# Ranking minibinder variants against a bacterial reductase

Our target was a bacterial 3-oxoacyl-[acyl-carrier protein] reductase, an enzyme of fatty acid synthesis. The chain used here may represent only one domain of the protein.

Target sequence: MELSNKIAVITGAGSGIGRASSLKLASEGATVVLVDFNKETGEETLKQVKQQGGEGIFIQADVSKTEDVQNYVNKTVETYGRIDIFFNNAGVIQKFAPFTSVEESEFDRIIAINVKGVFLGMKYVLKVMEGQGSGSIINTASAIQQSAERTLDKPNLPMF

Starting binder sequence: DELRELFEKVLEAIDKNDLDAIRKIIKQAEKIADESPEGSPEYEKAYLILAMVVGNYYGSPELEEETKELYVKINRVLFPNFV

Here is the predicted structure of the unmutated complex.
Amino acid sequence: MELSNKIAVITGAGSGIGRASSLKLASEGATVVLVDFNKETGEETLKQVKQQGGEGIFIQADVSKTEDVQNYVNKTVETYGRIDIFFNNAGVIQKFAPFTSVEESEFDRIIAINVKGVFLGMKYVLKVMEGQGSGSIINTASAIQQSAERTLDKPNLPMF
Amino acid sequence: DELRELFEKVLEAIDKNDLDAIRKIIKQAEKIADESPEGSPEYEKAYLILAMVVGNYYGSPELEEETKELYVKINRVLFPNFV
């Protein structure tokens, strides 16, 4: 398996691309750390990972809260000792309405929360990877094409 | 109002992985930041757009130089107290 012995953290793992990517990474031998705000859907992804013979844990987190980001990073390191792959997915807000139809205070809050979730996840994970001297960050938009032989200086993995 | 539209554009561009749109959005956000008083709401919102791009594209080979440079700037402006 291409990802045997790799530890992958996936945010937004309870549905959509996050769930699909978690199952794919686990099917390739990665141990998956599933992060999602919704406990029920996150635990369902973990159940599906284990049903296909994969390994992992679920961590409930609001990725817009610094304490929750620190917790899922620290828990991963405490449990598995490293982070090899970070799939930074949960910080993309839902497009349930155009921002032009949202009141100013709600707009500012939505943007600050989503920026915080995406950027802080990346920042705390990068600190771990810098200590390791290795690791890869995969973004939802870049998941389409990657090389399995890339290093942190070229942080892409095969997706699809 | 201009920034609200730019935020919709960045979210759409990220969702579609439209790198040409992302590069245009970076230039537009940098221009707004450069033209805005330091610490103004417009300055901060422009950097929030840039942080959204960096958070989604850091480590991507196609945007490697852009995101590494912006990462340093964003930390200084938006998150000086985050470790």

The site lay mainly along a helical stretch of the target, from E104 to L126. Around it were the loop from P98 to E103, the strand residue N139, and a few outlying positions, including T66, A141, L157 and M159.

Every structure and outcome you will meet came from computer prediction, and none was checked by experiment. We began with a helical minibinder of 83 residues that could not be placed reliably on the target. Each trial made one or two substitutions in the best design so far and was compared with that design.

## Trial 1: L48G and Y57E

We started in the binder's third helix with L48G and Y57E, and the pair ranked worse. Neither design had a trustworthy position on the target, so contacts could not explain the loss. Glycine tends to destabilize helices, which was one possible cause, but its effect could not be separated from that of the new charge.

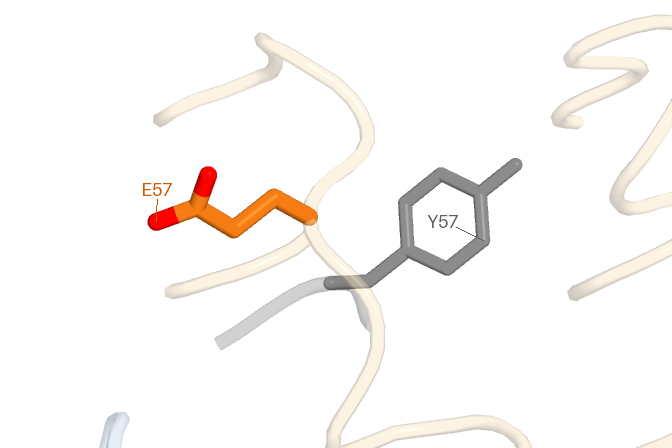
Y57E, with the old binder laid onto the new pose, the old side chain gray and the new one orange; target residues are blue in close-ups, but none is near enough to appear here. Each close-up shows one of several predicted models, with close polar atoms joined by dashes; a bond that most other predictions lack is treated as absent in the text.

## Trial 2: R4Q and I74T

R4Q in the binder's first helix, together with I74T in its fourth, gave a predicted loss. One substitution removed a positive charge, and the other made a hydrophobic side chain smaller and more polar. The binder's placement remained uncertain, and we kept the starting sequence.

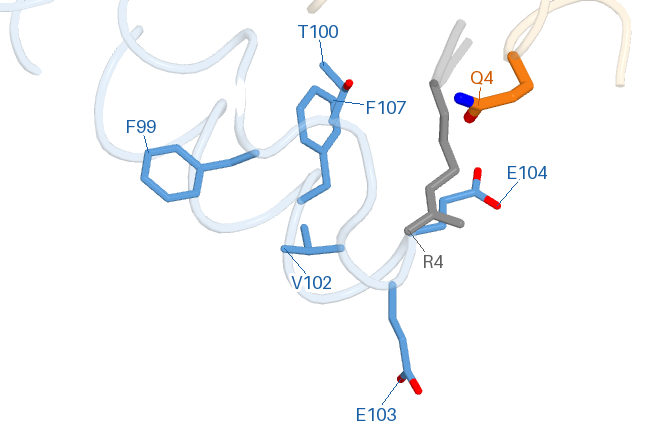
R4Q, shown with target residues F99, T100, V102, E103, E104 and F107.

## Trial 3: I14M

On its own, I14M in the binder's first helix was inferior by the score. Methionine kept the position hydrophobic while trading a branched side chain for a longer, more flexible one. There was no dependable interface in which to look for a reason.

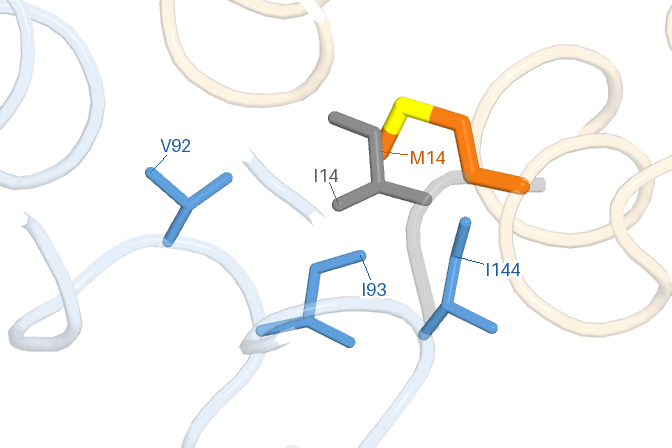
I14M, shown with target residues V92, I93 and I144.

## Trial 4: Y57S

Back in the binder's third helix, Y57S ranked worse. Serine retained a hydroxyl group but gave up the aromatic ring. Because the complex stayed poorly defined, we could not tell whether that ring had mattered to the target or to the binder's own fold.

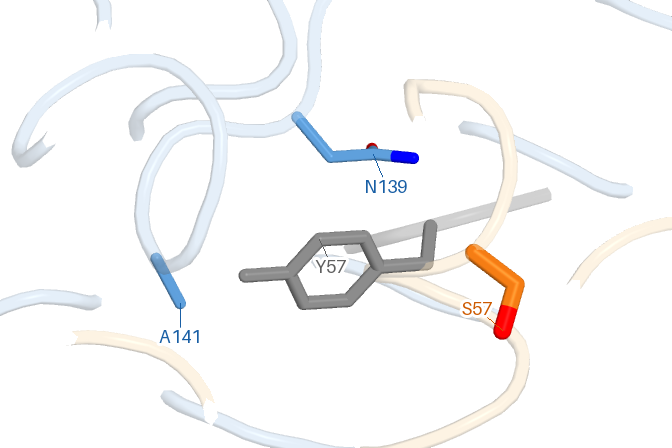
Y57S, shown with target residues N139 and A141.

## Trial 5: G55R and F79W

Next came G55R in the binder's third helix and F79W in its tail loop, and the result was a predicted loss. Both added bulk, one as a long charged chain and the other as a larger ring system. The binder still found no convincing orientation, which left the cause open.

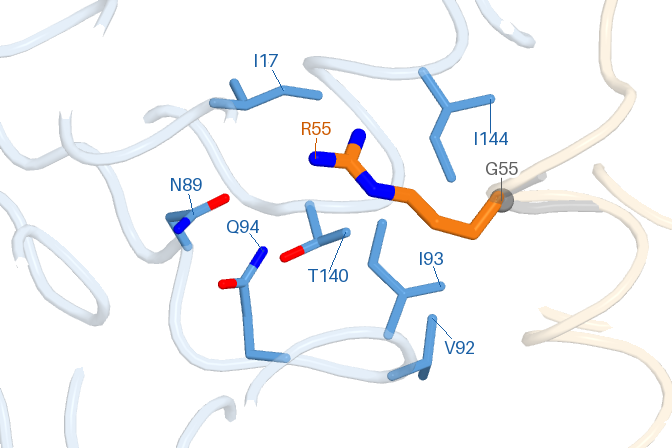
G55R, with the old binder laid onto the new pose and target residues including N89, V92, I93 and T140.

## Trial 6: L11M and I74K

The design carrying L11M in the first helix and I74K in the fourth was inferior by the score. The methionine was a conservative exchange, whereas the lysine put a charge in place of a hydrophobic group. Without reliable contacts, we could blame neither in particular.

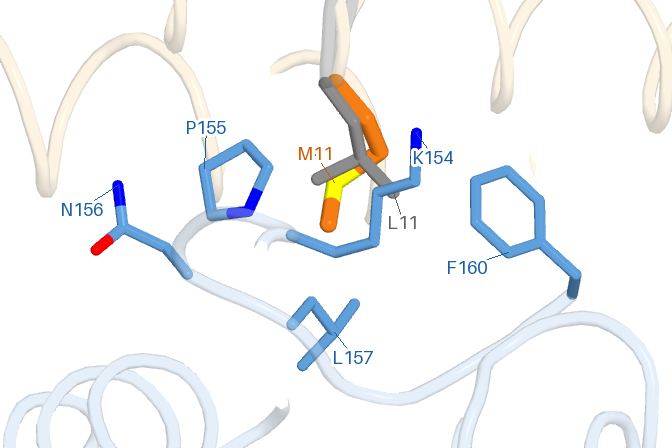
L11M, with the old binder laid onto the new pose and target residues K154, P155, N156, L157 and F160.

## Trial 7: L3S and Y71Q

Combining L3S in the binder's first helix with Y71Q in its fourth ranked worse. Both substitutions exchanged nonpolar surface for smaller polar groups. That might have disturbed the helical bundle, although the docking was too uncertain to offer an explanation.

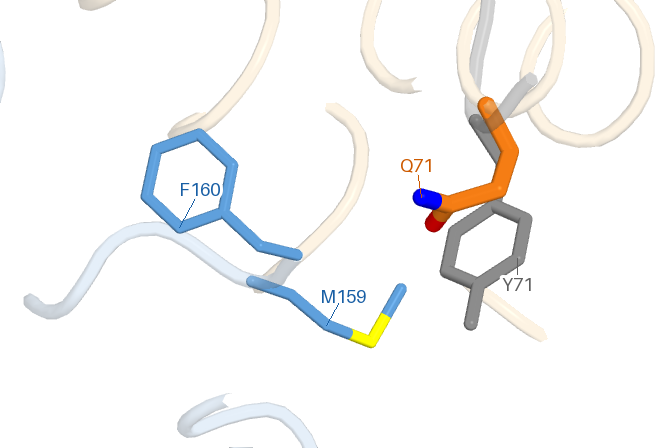
Y71Q, with the old binder laid onto the new pose and target residues M159 and F160.

## Trial 8: Y71T

Y71T, made alone in the binder's fourth helix, brought a predicted loss. Here the result belonged to a single position, though again no placement could be trusted. Threonine is much smaller than tyrosine, so the missing ring may have mattered, as it may have with glutamine.

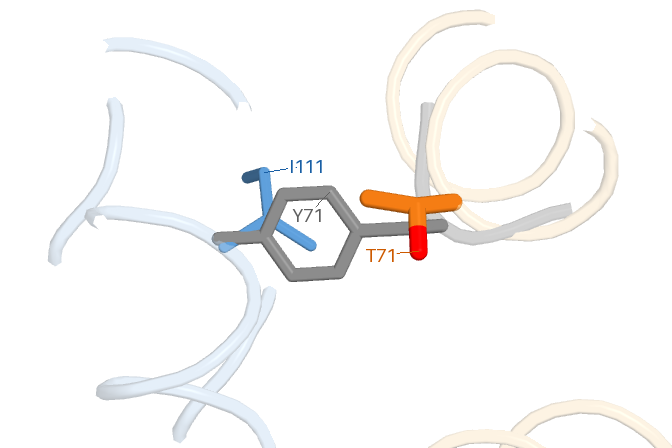
Y71T, with the old binder laid onto the new pose and target residue I111.

## Trial 9: R4W and Y71V

With R4W in its first helix and Y71V in its fourth, the binder ranked worse. Its position remained unresolved, and the starting sequence was still the best design so far. Glutamine, threonine and valine at binder position 71 had now all appeared in losses, hinting that the ring was useful, but only threonine had been tested alone.

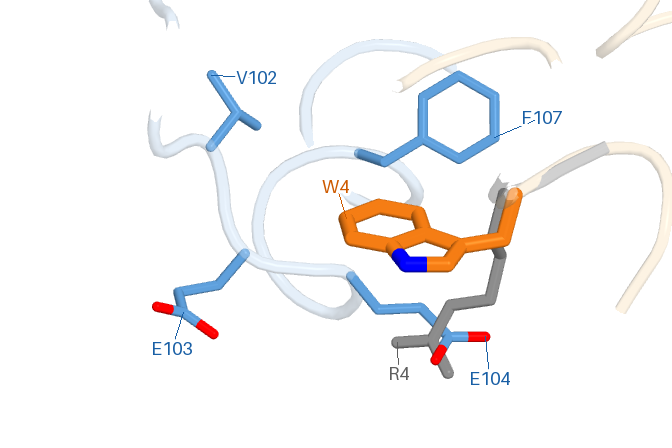
R4W, with the old binder laid onto the new pose and target residues V102, E103, E104 and F107.

## Trial 10: G55I and V83Q

G55I in the binder's third helix and V83Q at its C-terminus produced a large predicted gain. For the first time, we had a well-defined complex to inspect. Where glycine had offered no side chain, I55 rested against target V115, V118 and F119, and it also formed a backbone hydrogen bond with target N139. Binder Q83 only grazed target K123.

Notice the chemistry: a branched hydrocarbon met two valines and a phenylalanine. Covering that hydrophobic patch seemed the likelier source of the gain, although the substitutions had arrived together. We carried both forward.

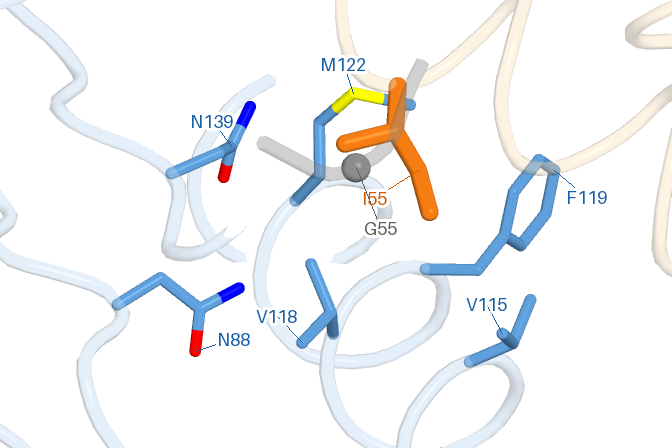
G55I, shown with target residues N88, V115, V118, F119, M122 and N139.

## Trial 11: R23Q and F82D

R23Q in the binder's second helix, paired with F82D in its tail, ranked better. Position 23 had no consistent contact with the target before or after. Binder F82 had leaned on target T66 and made a backbone hydrogen bond with target K123, whereas D82 formed a salt bridge with K123 and a hydrogen bond with target Y124.

An acid suited those polar partners. However, the whole binder also shifted, bringing its R4 against target F99, so the gain could not be assigned to one contact or substitution. Both changes joined the best design so far.

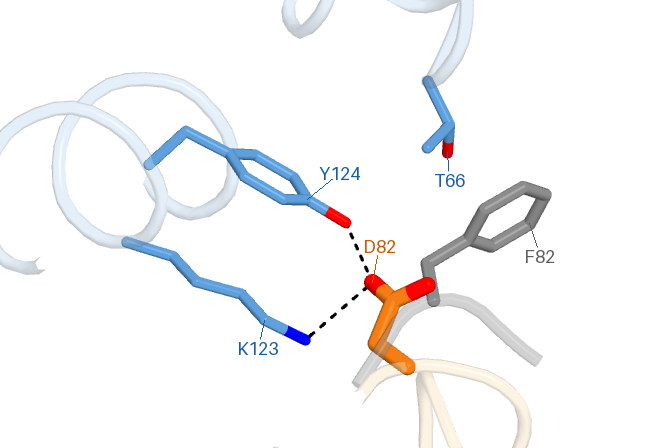
F82D, with the old binder laid onto the new pose and target residues T66, K123 and Y124.

## Trial 12: D1Q and D82L

At opposite ends of the binder, D1Q and D82L left the ranking essentially unchanged. Binder D1 had been near the similarly charged target E104, while Q1 made no lasting contact. L82 gave up the aspartate's bonds to target K123 and Y124 and settled against target T66. Meanwhile, binder Q83 gained a backbone hydrogen bond with K123, and binder N75 lost its packing against that lysine.

Gains and losses may have cancelled, or both ends may simply have been tolerant. We kept neither substitution.

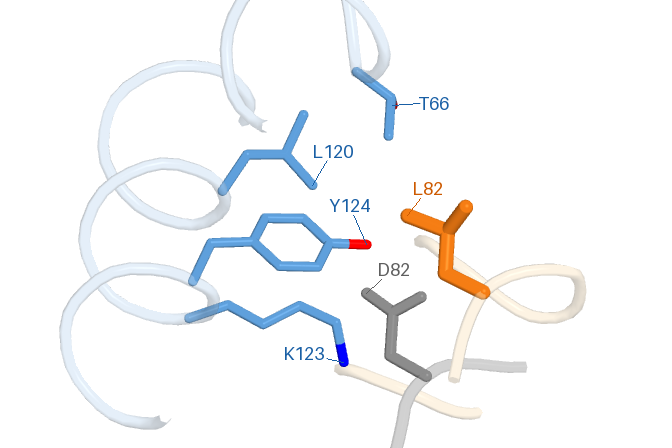
D82L, shown with target residues T66, L120, K123 and Y124.

## Trial 13: I55W

The single substitution I55W in the binder's third helix ranked far worse. Isoleucine had nestled among target V115, V118, F119 and N139, and with tryptophan the binder could no longer be placed with any assurance. Being hydrophobic was evidently not enough. The broad, rigid indole was probably too large for the space, and I55 stayed.

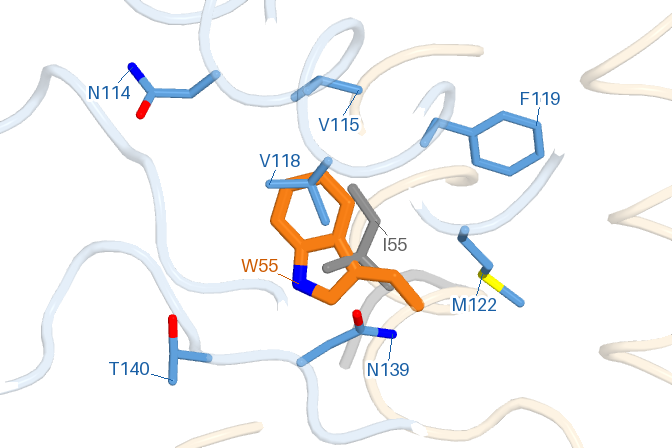
I55W, shown with target residues including V115, V118, F119, M122 and N139.

## Trial 14: L48A and I55A

Shortening two side chains of the binder's third helix, through L48A and I55A, gave a design inferior by the score. L48 had touched target A112, V115 and K116, but A48 reached only V115. A55 kept the backbone hydrogen bond with target N139, yet its packing shrank to target V118. The salt bridge between binder E44 and target K116 also disappeared.

Thinner hydrophobic coverage was a reasonable explanation, though we could not divide the loss between the alanines.

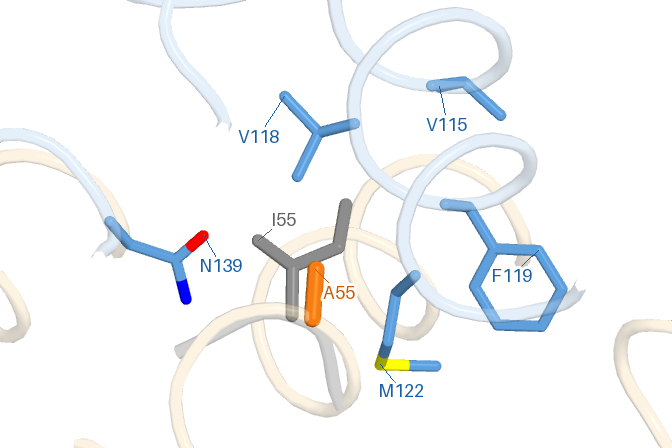
I55A, shown with target residues V115, V118, F119, M122 and N139.

## Trial 15: L48K and S60Y

L48K in the binder's third helix and S60Y in the following loop caused a large predicted loss. K48 retained none of leucine's contacts with target A112, V115 and K116, and position 60 engaged the target steadily in neither form. Binder E44 again lost its salt bridge with K116, although binder D82 gained backbone hydrogen bonds with target K123 and Y124.

Lysine was plausibly a poor match for a nonpolar surface beside another lysine, but S60Y could also have contributed. We set both aside.

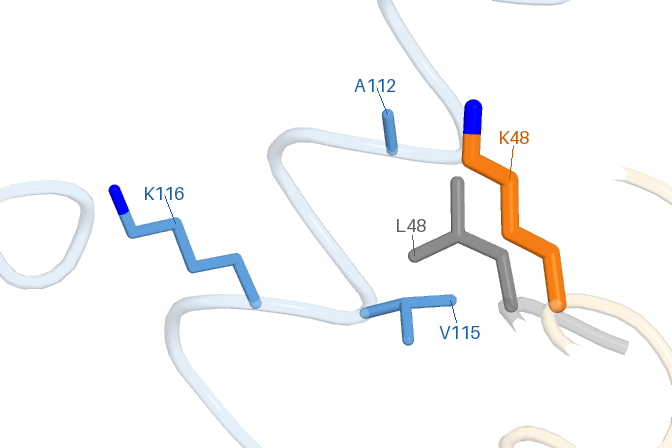
L48K, shown with target residues A112, V115 and K116.

## Trial 16: N75D

In the binder's fourth helix, N75D was superior by the score. Asparagine had lain against target F119 and K123 and hydrogen-bonded to the lysine. Aspartate, nearly identical in shape, kept that packing and formed a salt bridge with K123, so charge pairing was the natural inference.

Other contacts moved too. Binder E5 met target T100, and binder D1 was no longer near target E104. Binder K45 lost a salt bridge with target D108, and binder L48 lost touch with target V115. We carried N75D forward.

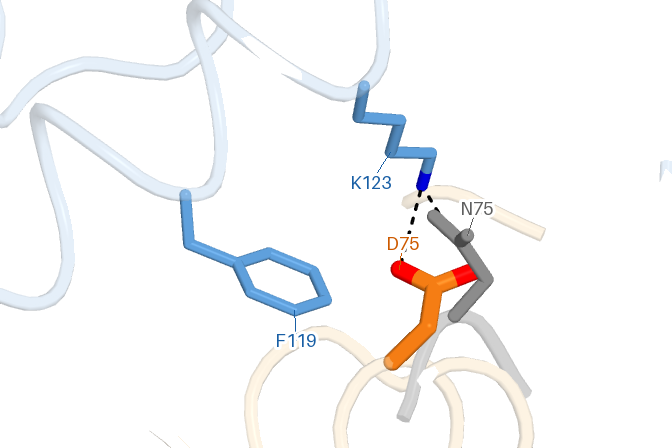
N75D, shown with target residues F119 and K123.

## Trial 17: Y71F and I74V

Y71F and I74V, both in the binder's fourth helix, ranked about level with the best design so far. F71 preserved tyrosine's contacts with target F119, M122 and K123 and added target L126. V74 touched F119 as isoleucine had, and binder V54 now reached it too.

These conservative changes apparently maintained the hydrophobic surface, but the extra contacts brought no clear predicted gain. We retained Y71 and I74.

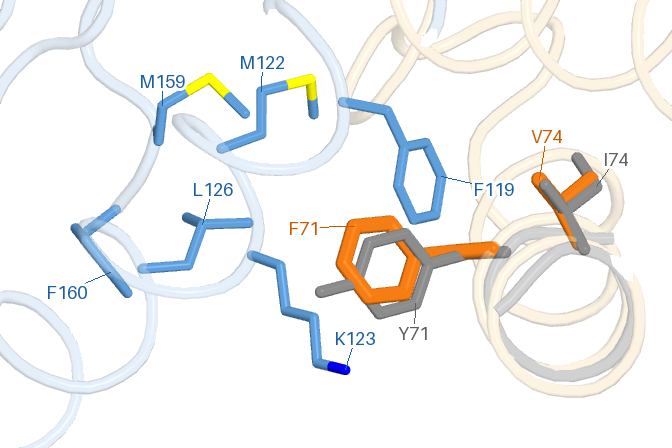
Y71F and I74V, shown with target residues F119, M122, K123, L126, M159 and F160.

## The resulting design

The overall best was the design from trial 16, carrying R23Q, G55I, N75D, F82D and V83Q. It ranked far better than the start, and its interface was predicted with confidence.

Final binder sequence: DELRELFEKVLEAIDKNDLDAIQKIIKQAEKIADESPEGSPEYEKAYLILAMVVINYYGSPELEEETKELYVKIDRVLFPNDQ

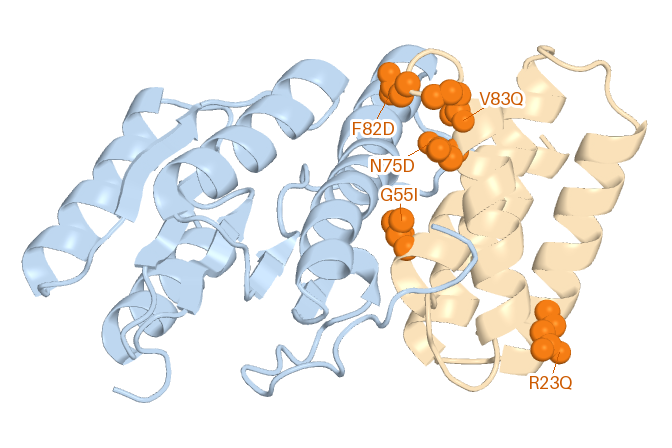
The whole final complex, with the target pale blue, the binder pale orange and the side chains that differ from the start as orange spheres.

## What the predictions favored

So what did this target want from a binder? At the center, the predictions favored medium-sized hydrophobic side chains on the binder's third helix. In the final model, I55 covered target V118, F119 and A141, L48 met target I111 and K116, and M52 met target V115. Binder Y71, I74 and F79 gathered around target F119, while binder Y58 extended the patch to target M122, L126, L157 and M159. Phenylalanine at 71 and valine at 74 were tolerated together.

The binder's first helix covered a second patch, with F7, E8 and L11 against target F99. Binder R4 joined them and, like binder K45, formed a salt bridge with target E104, although none of these positions was tested alone.

Beside target K123, the predictions favored an acid at binder position 75. The case for one at 82 was weaker: leucine there, alongside D1Q, ranked similarly, and the final D82 hydrogen-bonded to target T66 and K123 without its earlier salt bridge.

As for what to avoid, the predictions argued most directly against tryptophan at binder position 55. Paired substitutions also cautioned against glycine, alanine or arginine there, and against alanine or lysine at 48. Removing the ring at 71 was disfavored too, though only in designs of uncertain placement. The favored binder had a closely fitted hydrophobic center, with complementary charges around its edge.